# Changing a nanobody at the surface of a ribokinase

A phenylalanine on a helix was the landmark of this site on a Micromonospora ribokinase. Around it lay a histidine, small hydrophobic residues, a strand and an acidic loop. The binder was a 112-residue nanobody, with binding loops CDR1, CDR2 and CDR3. All structures and outcomes here were computed, and none was measured.

Target sequence: MLGRHHDDPTVAARELRKLGPRAAVVTAGPRGAAYSDADDTVLVPAQQVNVINTSGAGDTFLGTLAARLAHQFPLFHAVADGVAAATNFVRSGKQQ

Starting nanobody: EVQLVESGGGLVQAGGSLRLSCVASGIITDNNLLAWYRQPPGNERDWVATILGRKIAYADSVKGRFTVSRDNAKNTLYLQMNSLEPEDTATYYCWDQLYDIWGQGTLVTVSS

A model of the two together, with the target as the first chain:
């Protein structure tokens, strides 16, 4: 259950995990993504960059995550790769 | 402008141990996700281990033999490698996900 008073993605991930899944991931745009499992909850931060266009950032995150999971990376690391990929996608001047 | 420098690589016999270090030129904290990768000769770079705060994950091929740790006071990431096998031969790289930067690598050679 997401708390209405919390903009903190780590709180949201922890609450979602309590609903049953073994792990939960909550994306938070420029803040990165929160990951929660049975052991702990952590924020996988994103580098602050100049953002020109965020259209497609979610798809980039999910695509990278899916590719890493297909290569049997742990979910925790796959989330980290997804955050990095989405950050590179949205930064101006880096995508020539 | 953070830079990462790996050290501790070398030649070791199978069954032996090595400890790799990765020193950051800037401050690292529990908010930096840090990882070890390795690139065997003639192969692609493979993920080895990741640490963020207290969260740690390992590739199946190294679980139980490798341990990642960090010393934030020294801005250093470590990889303790035990029970080394010839298949562990590779150049080992550290990665700081927050800044998307890599070290230059340190070569580990495990002889039979």
């Amino acid at each position: 259950m997401l708390g209405r008073h919390h903009d903190d993605p780590t709180v949201a991930a922890r609450e979602l995990r309590k609903l049953g899944p073994r792990a939960a991931v909550v994306t938070a745009g420029p803040r990165g993504a929160a990951y929660s499992d049975a052991d702990d909850t952590v924020l996988v931060p994103a580098q602050q960059v100049n953002v020109i266009n965020t259209s497609g950032a979610g798809d980039t995150f999910l695509g990278t995550l899916a590719a890493r999971l297909a290569h049997q990376f742990p979910l925790f690391h796959a989330v980290a790769d997804g955050v990095a990929a989405a950050t590179n996608f949205v930064r101006s001047g880096k995508q020539q | 402008e953070v830079q990462l420098v790996e050290s501790g690589g070398g030649l070791v016999q199978a069954g032996g141990s090595l400890r790799l270090s990765c020193v950051a030129s800037g401050i690292i904290t529990d908010n930096n996700l840090l990882a070890w990768y390795r690139q065997p000769p003639g192969n692609e770079r493979d993920w080895v281990a990741t640490i963020l705060g207290r969260k740690i994950a390992y590739a199946d091929s190294v679980k139980g033999r490798f341990t990642v740790s960090r010393d934030n006071a020294k801005n250093t990431l470590y990889l303790q490698m035990n029970s080394l096998e010839p298949e562990d031969t590779a150049t080992y790289y550290c990665w700081d996900q927050l800044y998307d930067i890599w070290g230059q690598g340190t070569l580990v050679t495990v002889s039979s």

Numbering runs sequentially along each chain, without an antibody scheme. Each step changed the nanobody and was compared with the parent, the best design up to then.

## Step 1: asparagine 31 to aspartate, glycine 53 to arginine, isoleucine 56 to leucine, leucine 98 to lysine

Predicted affinity decreased, and the parent stayed. Its Leu98, in CDR3, had rested against the target's Pro45 and Ala46, while Asn31 grazed Pro45. A charged lysine may have suited that nonpolar patch poorly, but the variant could not be placed reliably.

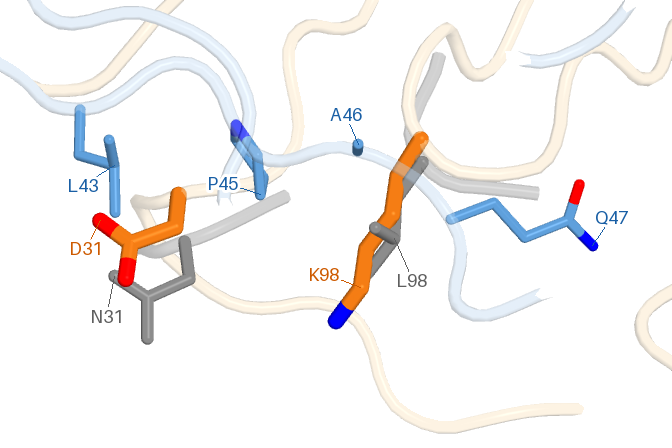
Leucine 98 to lysine and asparagine 31 to aspartate near target Pro45 and Ala46, with old side chains gray, new ones orange and target residues blue. The close-ups each come from a single predicted structure, whose polar contacts are dashed; only those that persist from model to model count as bonds in the text.

## Step 2: leucine 33 to phenylalanine, leucine 52 to glutamate

Predicted affinity held roughly steady, so the parent was kept. Both positions still touched the target's Phe76 but lost Val44, and position 52 also lost Val42. A new salt bridge from binder Lys55 to target Asp40 perhaps offset the lost hydrophobic contact.

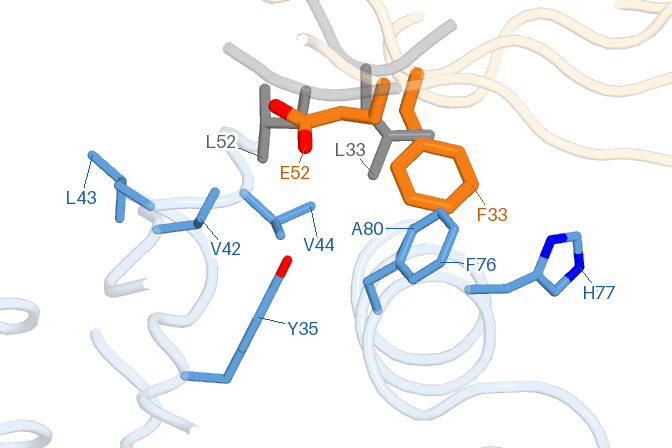
Leucine 33 to phenylalanine and leucine 52 to glutamate beside target Val42, Val44 and Phe76.

## Step 3: arginine 54 to leucine, leucine 98 to alanine

The pair decreased predicted affinity and was dropped. Arg54, in CDR2, had only brushed the target's Asp40. Alanine probably covered target Pro45 and Ala46 less well than leucine, though no dependable complex emerged to show it.

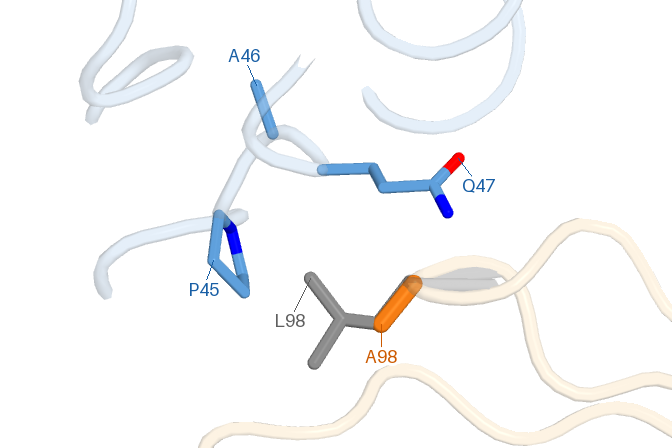
Leucine 98 to alanine, overlaid on the parent's pose, near target Pro45, Ala46 and Gln47.

## Step 4: glutamine 97 to histidine, aspartate 100 to serine

Predicted affinity increased greatly, and this variant became the parent. In CDR3, His97 preserved glutamine's hydrogen bond to the target's Pro45 backbone and added contact with Val44 and Ala80. Ser100 bonded to target Asn88, as aspartate had. A ring offering both a polar group and a flat packing surface plausibly helped, although removing the negative charge may also have mattered.

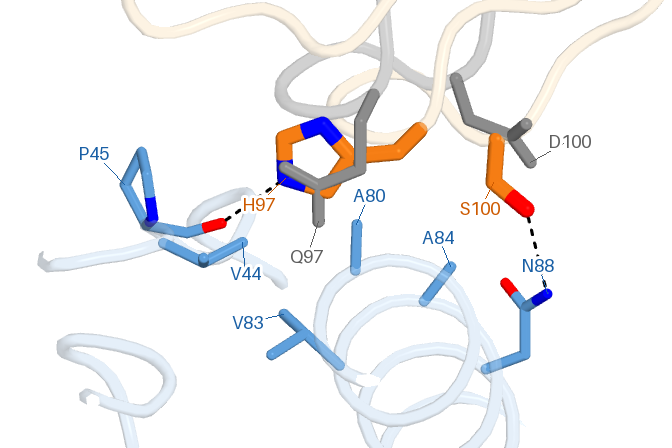
Glutamine 97 to histidine and aspartate 100 to serine with target Val44, Pro45, Ala80 and Asn88.

## Step 5: leucine 33 to phenylalanine, threonine 50 to asparagine

A large decrease in predicted affinity followed, with no credible placement, and the parent stood. Leu33 and Thr50 had both touched the target's Phe76 and His77, with Thr50 hydrogen-bonded to His77. Phe33 had been tolerated in step 2, so suspicion fell on Asn50, though the surrounding sequence differed.

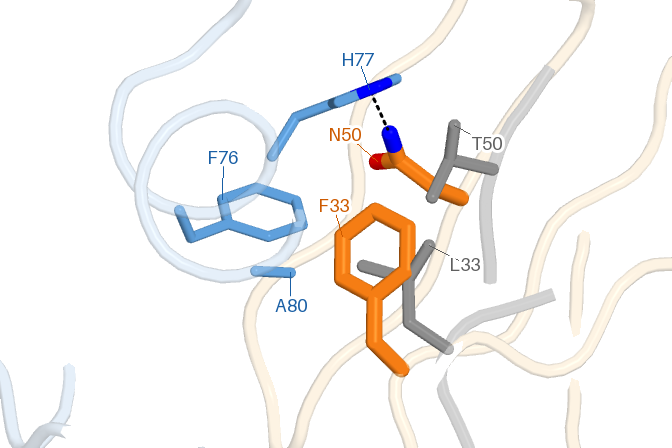
Leucine 33 to phenylalanine and threonine 50 to asparagine near target Phe76, His77 and Ala80.

## Step 6: leucine 33 to threonine, leucine 34 to isoleucine, leucine 98 to threonine, serine 100 to aspartate

Predicted affinity decreased sharply, and the set was discarded. The changes shortened side chains facing the target's helix and its Pro45 to Gln47 stretch, and restored a charge beside Asn88. Leu34 had made no steady contact. With the binding geometry uncertain, the cause remained open.

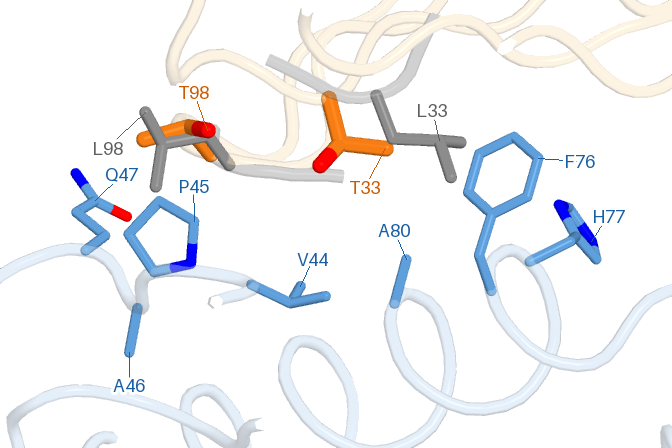
Leucine 98 to threonine and leucine 33 to threonine near target Pro45, Ala46, Phe76 and Ala80.

## Step 7: leucine 33 to threonine, leucine 98 to tyrosine

Here predicted affinity increased, and both changes were carried forward. Tyr98 lay along the target's Pro45, Ala46 and Gln47, as leucine had, but with a broader face. Thr33 kept only target Ala80, giving up Phe76 and His77. Binder Trp95 now reached His77 and Ala80, perhaps using the vacated room, and His97 gained target Val83.

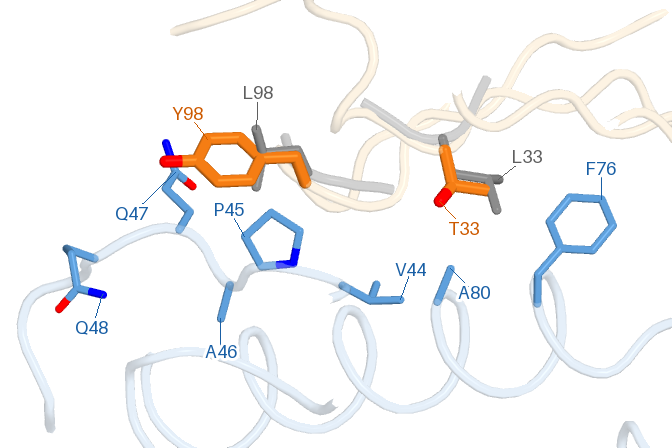
Leucine 98 to tyrosine and leucine 33 to threonine beside target Pro45, Ala46, Gln47 and Ala80.

## Step 8: asparagine 31 to valine, threonine 33 to valine, tyrosine 98 to glutamine, tyrosine 99 to lysine

These changes decreased predicted affinity steeply and were rejected. The valines kept their predecessors' contacts, and position 99 remained peripheral. Gln98, however, only skimmed the target, and binder Trp95 lost target His77 and Ala80. Weaker CDR3 packing was a likely explanation.

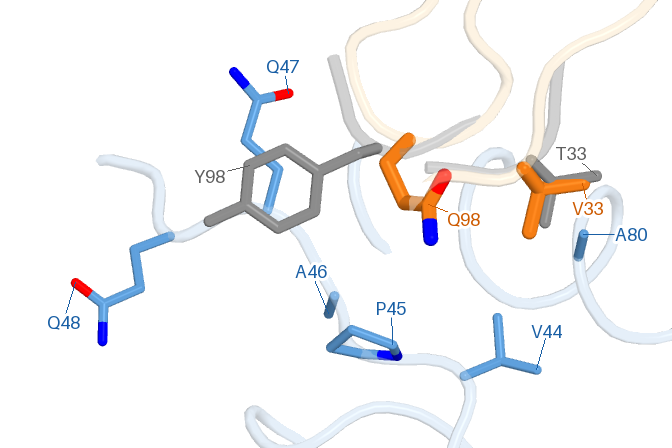
Tyrosine 98 to glutamine and threonine 33 to valine near target Pro45, Gln47 and Ala80.

## Step 9: leucine 52 to valine, lysine 55 to arginine

Predicted affinity was essentially unchanged, leaving the parent in place. Val52 retained the target's Phe76. Where lysine had paired with target Asp40, arginine's broad charged group bridged Asp37 as well and touched Tyr35. Binder Ser100 meanwhile lost its bond to target Asn88.

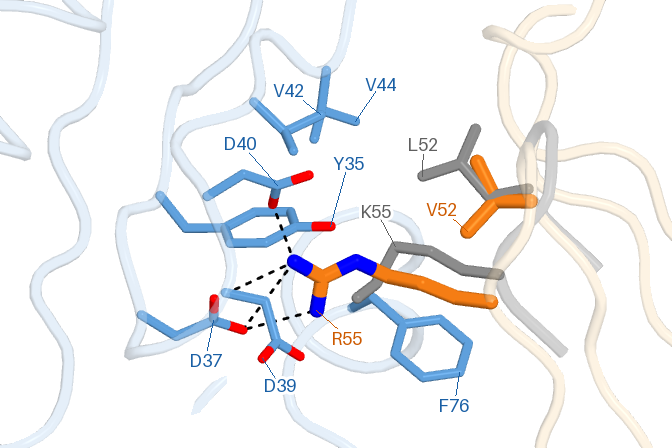
Lysine 55 to arginine and leucine 52 to valine among target Tyr35, Asp37, Asp40 and Phe76.

## Step 10: asparagine 31 to glutamate, leucine 52 to valine, glycine 53 to arginine, lysine 55 to arginine

An increase in predicted affinity made this the new parent. Val52 and Arg55 behaved as in step 9, which pointed to the other changes, alone or in combination with them. Glu31 touched the target's Pro45, as asparagine had. Arg53 reached target Val42, where glycine had offered no steady contact, and its charge may have suited the nearby acidic loop.

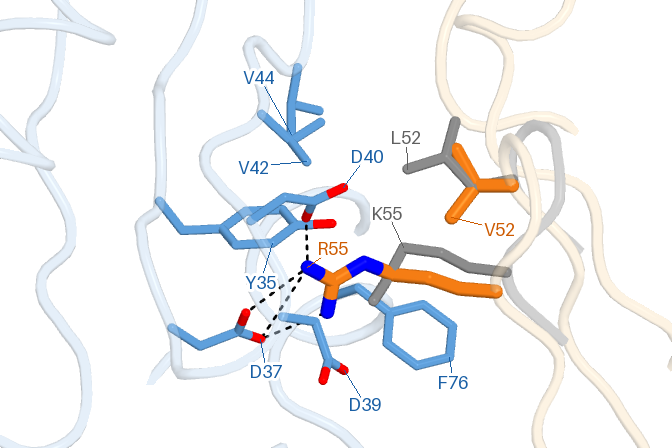
Lysine 55 to arginine and leucine 52 to valine with target Tyr35, Asp37, Asp40 and Phe76.

## Step 11: valine 52 to tryptophan, arginine 55 to methionine, alanine 57 to tyrosine, serine 100 to asparagine

Predicted affinity decreased markedly, so the parent remained. Neutral Met55 touched the target's Phe76 but could not bridge Asp37 and Asp40. Trp52 gained target Val42 as Arg53 lost it, Tyr57 found no new partners, and Asn100 lacked serine's hydrogen bond to the target's Ala84 backbone. Added bulk apparently did not repay the lost polar interactions.

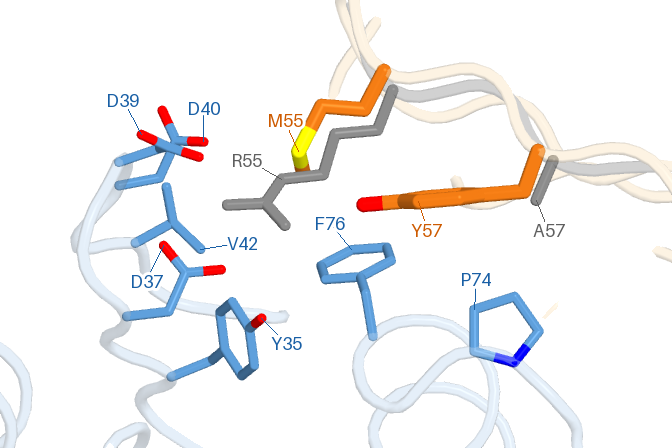
Arginine 55 to methionine and alanine 57 to tyrosine near target Asp37, Asp40, Pro74 and Phe76.

## Step 12: glutamate 31 to methionine, isoleucine 56 to leucine, tyrosine 98 to tryptophan, tyrosine 99 to phenylalanine

The variant was set aside after a large decrease in predicted affinity. Met31, Leu56 and Trp98 kept the same target neighbors. Phe99 lacked the bond from Tyr99's backbone to target Arg91, and binder His97 and Ser100 lost packing with target Val83 and Ala84. CDR3 may have shifted, but these contacts only partly explained the decrease.

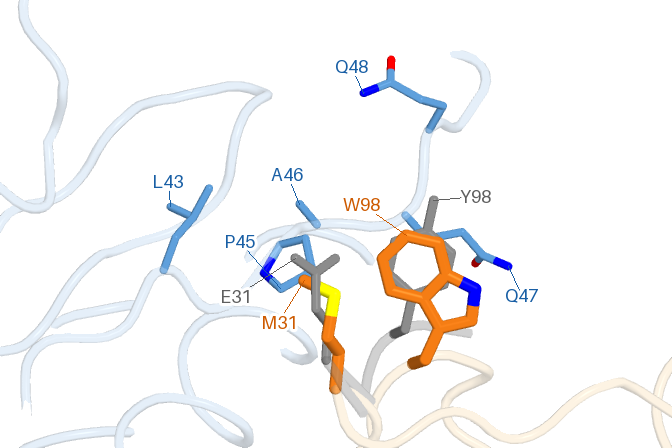
Tyrosine 98 to tryptophan and glutamate 31 to methionine beside target Pro45, Ala46 and Gln47.

## Step 13: tyrosine 99 to alanine, serine 100 to glycine

Predicted affinity decreased, and neither change was retained. Ala99 and Gly100 made only glancing contact, losing the hydrogen bonds to the target's Arg91 and Ala84. The bond at 99 had used the binder's backbone, so the smaller residues probably altered the loop's shape or flexibility.

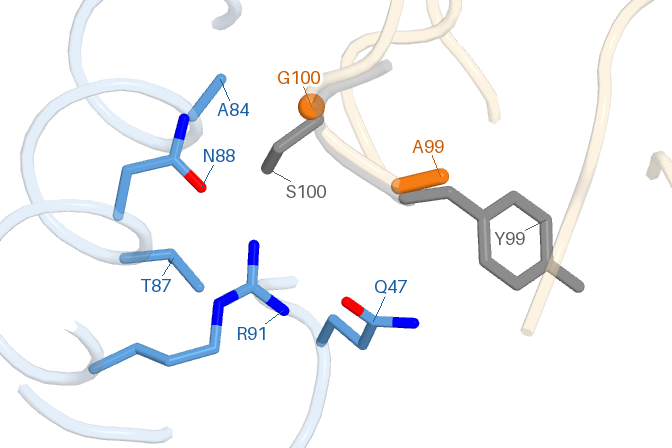
Serine 100 to glycine and tyrosine 99 to alanine near target Ala84, Asn88 and Arg91.

## Step 14: arginine 55 to tyrosine, tryptophan 95 to lysine, histidine 97 to aspartate, tyrosine 98 to phenylalanine

This combination greatly decreased predicted affinity and was abandoned. It removed the charge facing the target's Asp37 and Asp40 and replaced the rings around target Ala80 with charged groups. Either could have been costly, but no trustworthy complex was obtained.

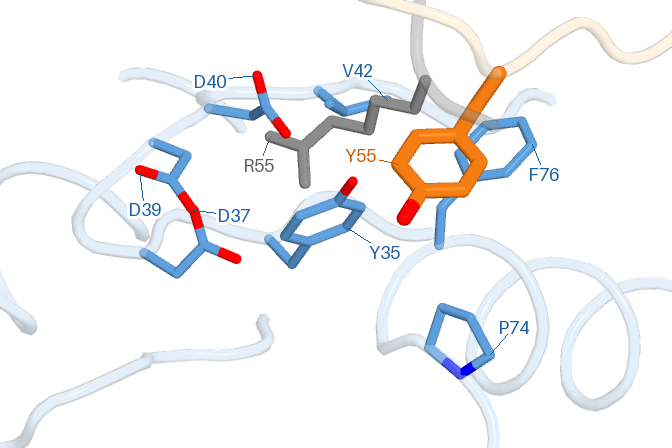
Arginine 55 to tyrosine near target Tyr35, Asp37, Asp40 and Phe76.

## Step 15: arginine 55 to isoleucine, tyrosine 99 to phenylalanine

Predicted affinity decreased sharply, the placement was unreliable, and the parent was retained. Isoleucine could not reproduce arginine's salt bridges to the target's acidic loop. Phe99 had also appeared in step 12, however, so its missing hydroxyl could have shared responsibility.

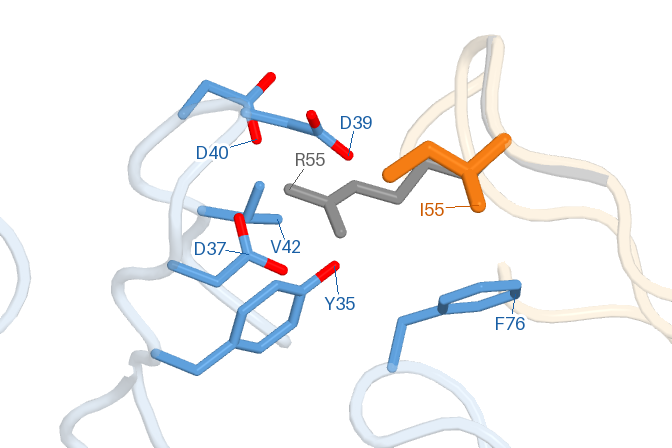
Arginine 55 to isoleucine, overlaid on the parent's pose, beside target Asp37, Asp40 and Phe76.

## Step 16: glutamate 31 to aspartate, alanine 35 to valine, tyrosine 98 to serine, serine 100 to glutamine

The result was a large decrease in predicted affinity, and the parent stood. Glu31 had touched the target's Pro45, and binder Ala35 had grazed target His77. Ser98 removed the ring beside Pro45, while Gln100 may have crowded target Ala84. Without a convincing complex, both explanations stayed tentative.

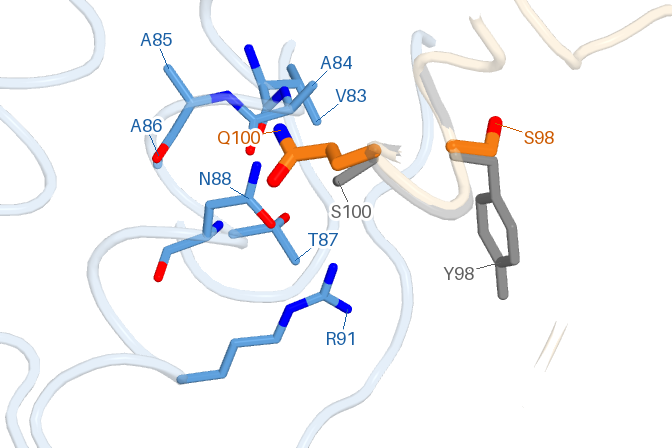
Serine 100 to glutamine and tyrosine 98 to serine, overlaid on the parent's pose, with target Ala84, Asn88 and Arg91.

## The resulting design

The best design came from step 10 and combined the changes of steps 4, 7 and 10. Its interface was confidently modelled, and its predicted affinity was far above the starting nanobody's.

Final nanobody: EVQLVESGGGLVQAGGSLRLSCVASGIITDENTLAWYRQPPGNERDWVATIVRRRIAYADSVKGRFTVSRDNAKNTLYLQMNSLEPEDTATYYCWDHYYSIWGQGTLVTVSS

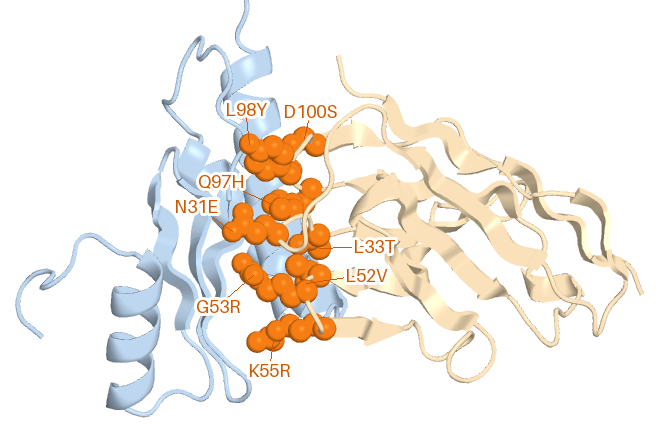
The whole final complex, with the target pale blue, the binder pale orange and side chains differing from the start as orange spheres.

## What the predictions favored

Changes always came in groups, so preferences at single positions remained inferences.

The target's Phe76 and His77 were held by binder Thr50, with Val52 and Ala57 against Phe76 and framework Tyr37 hydrogen-bonded to His77. Framework Trp47 covered target Phe73 and Pro74. Around target Ala80, the predictions favored a small Thr33 beside the rings of Trp95 and His97, the latter also bonding to the target's Pro45 backbone.

They also favored tyrosine at 98 along target Pro45 to Gln47, followed by Tyr99 and a small, polar Ser100 against the helix. The acidic loop was best met by lysine or arginine at 55, with Arg53 nearby.

The changes to avoid, judged by the variants with decreased predicted affinity, were neutral residues at 55, small or flexible polar residues at 98, charges at 95 and 97, replacement of Thr50 or Tyr99, and added bulk at 100.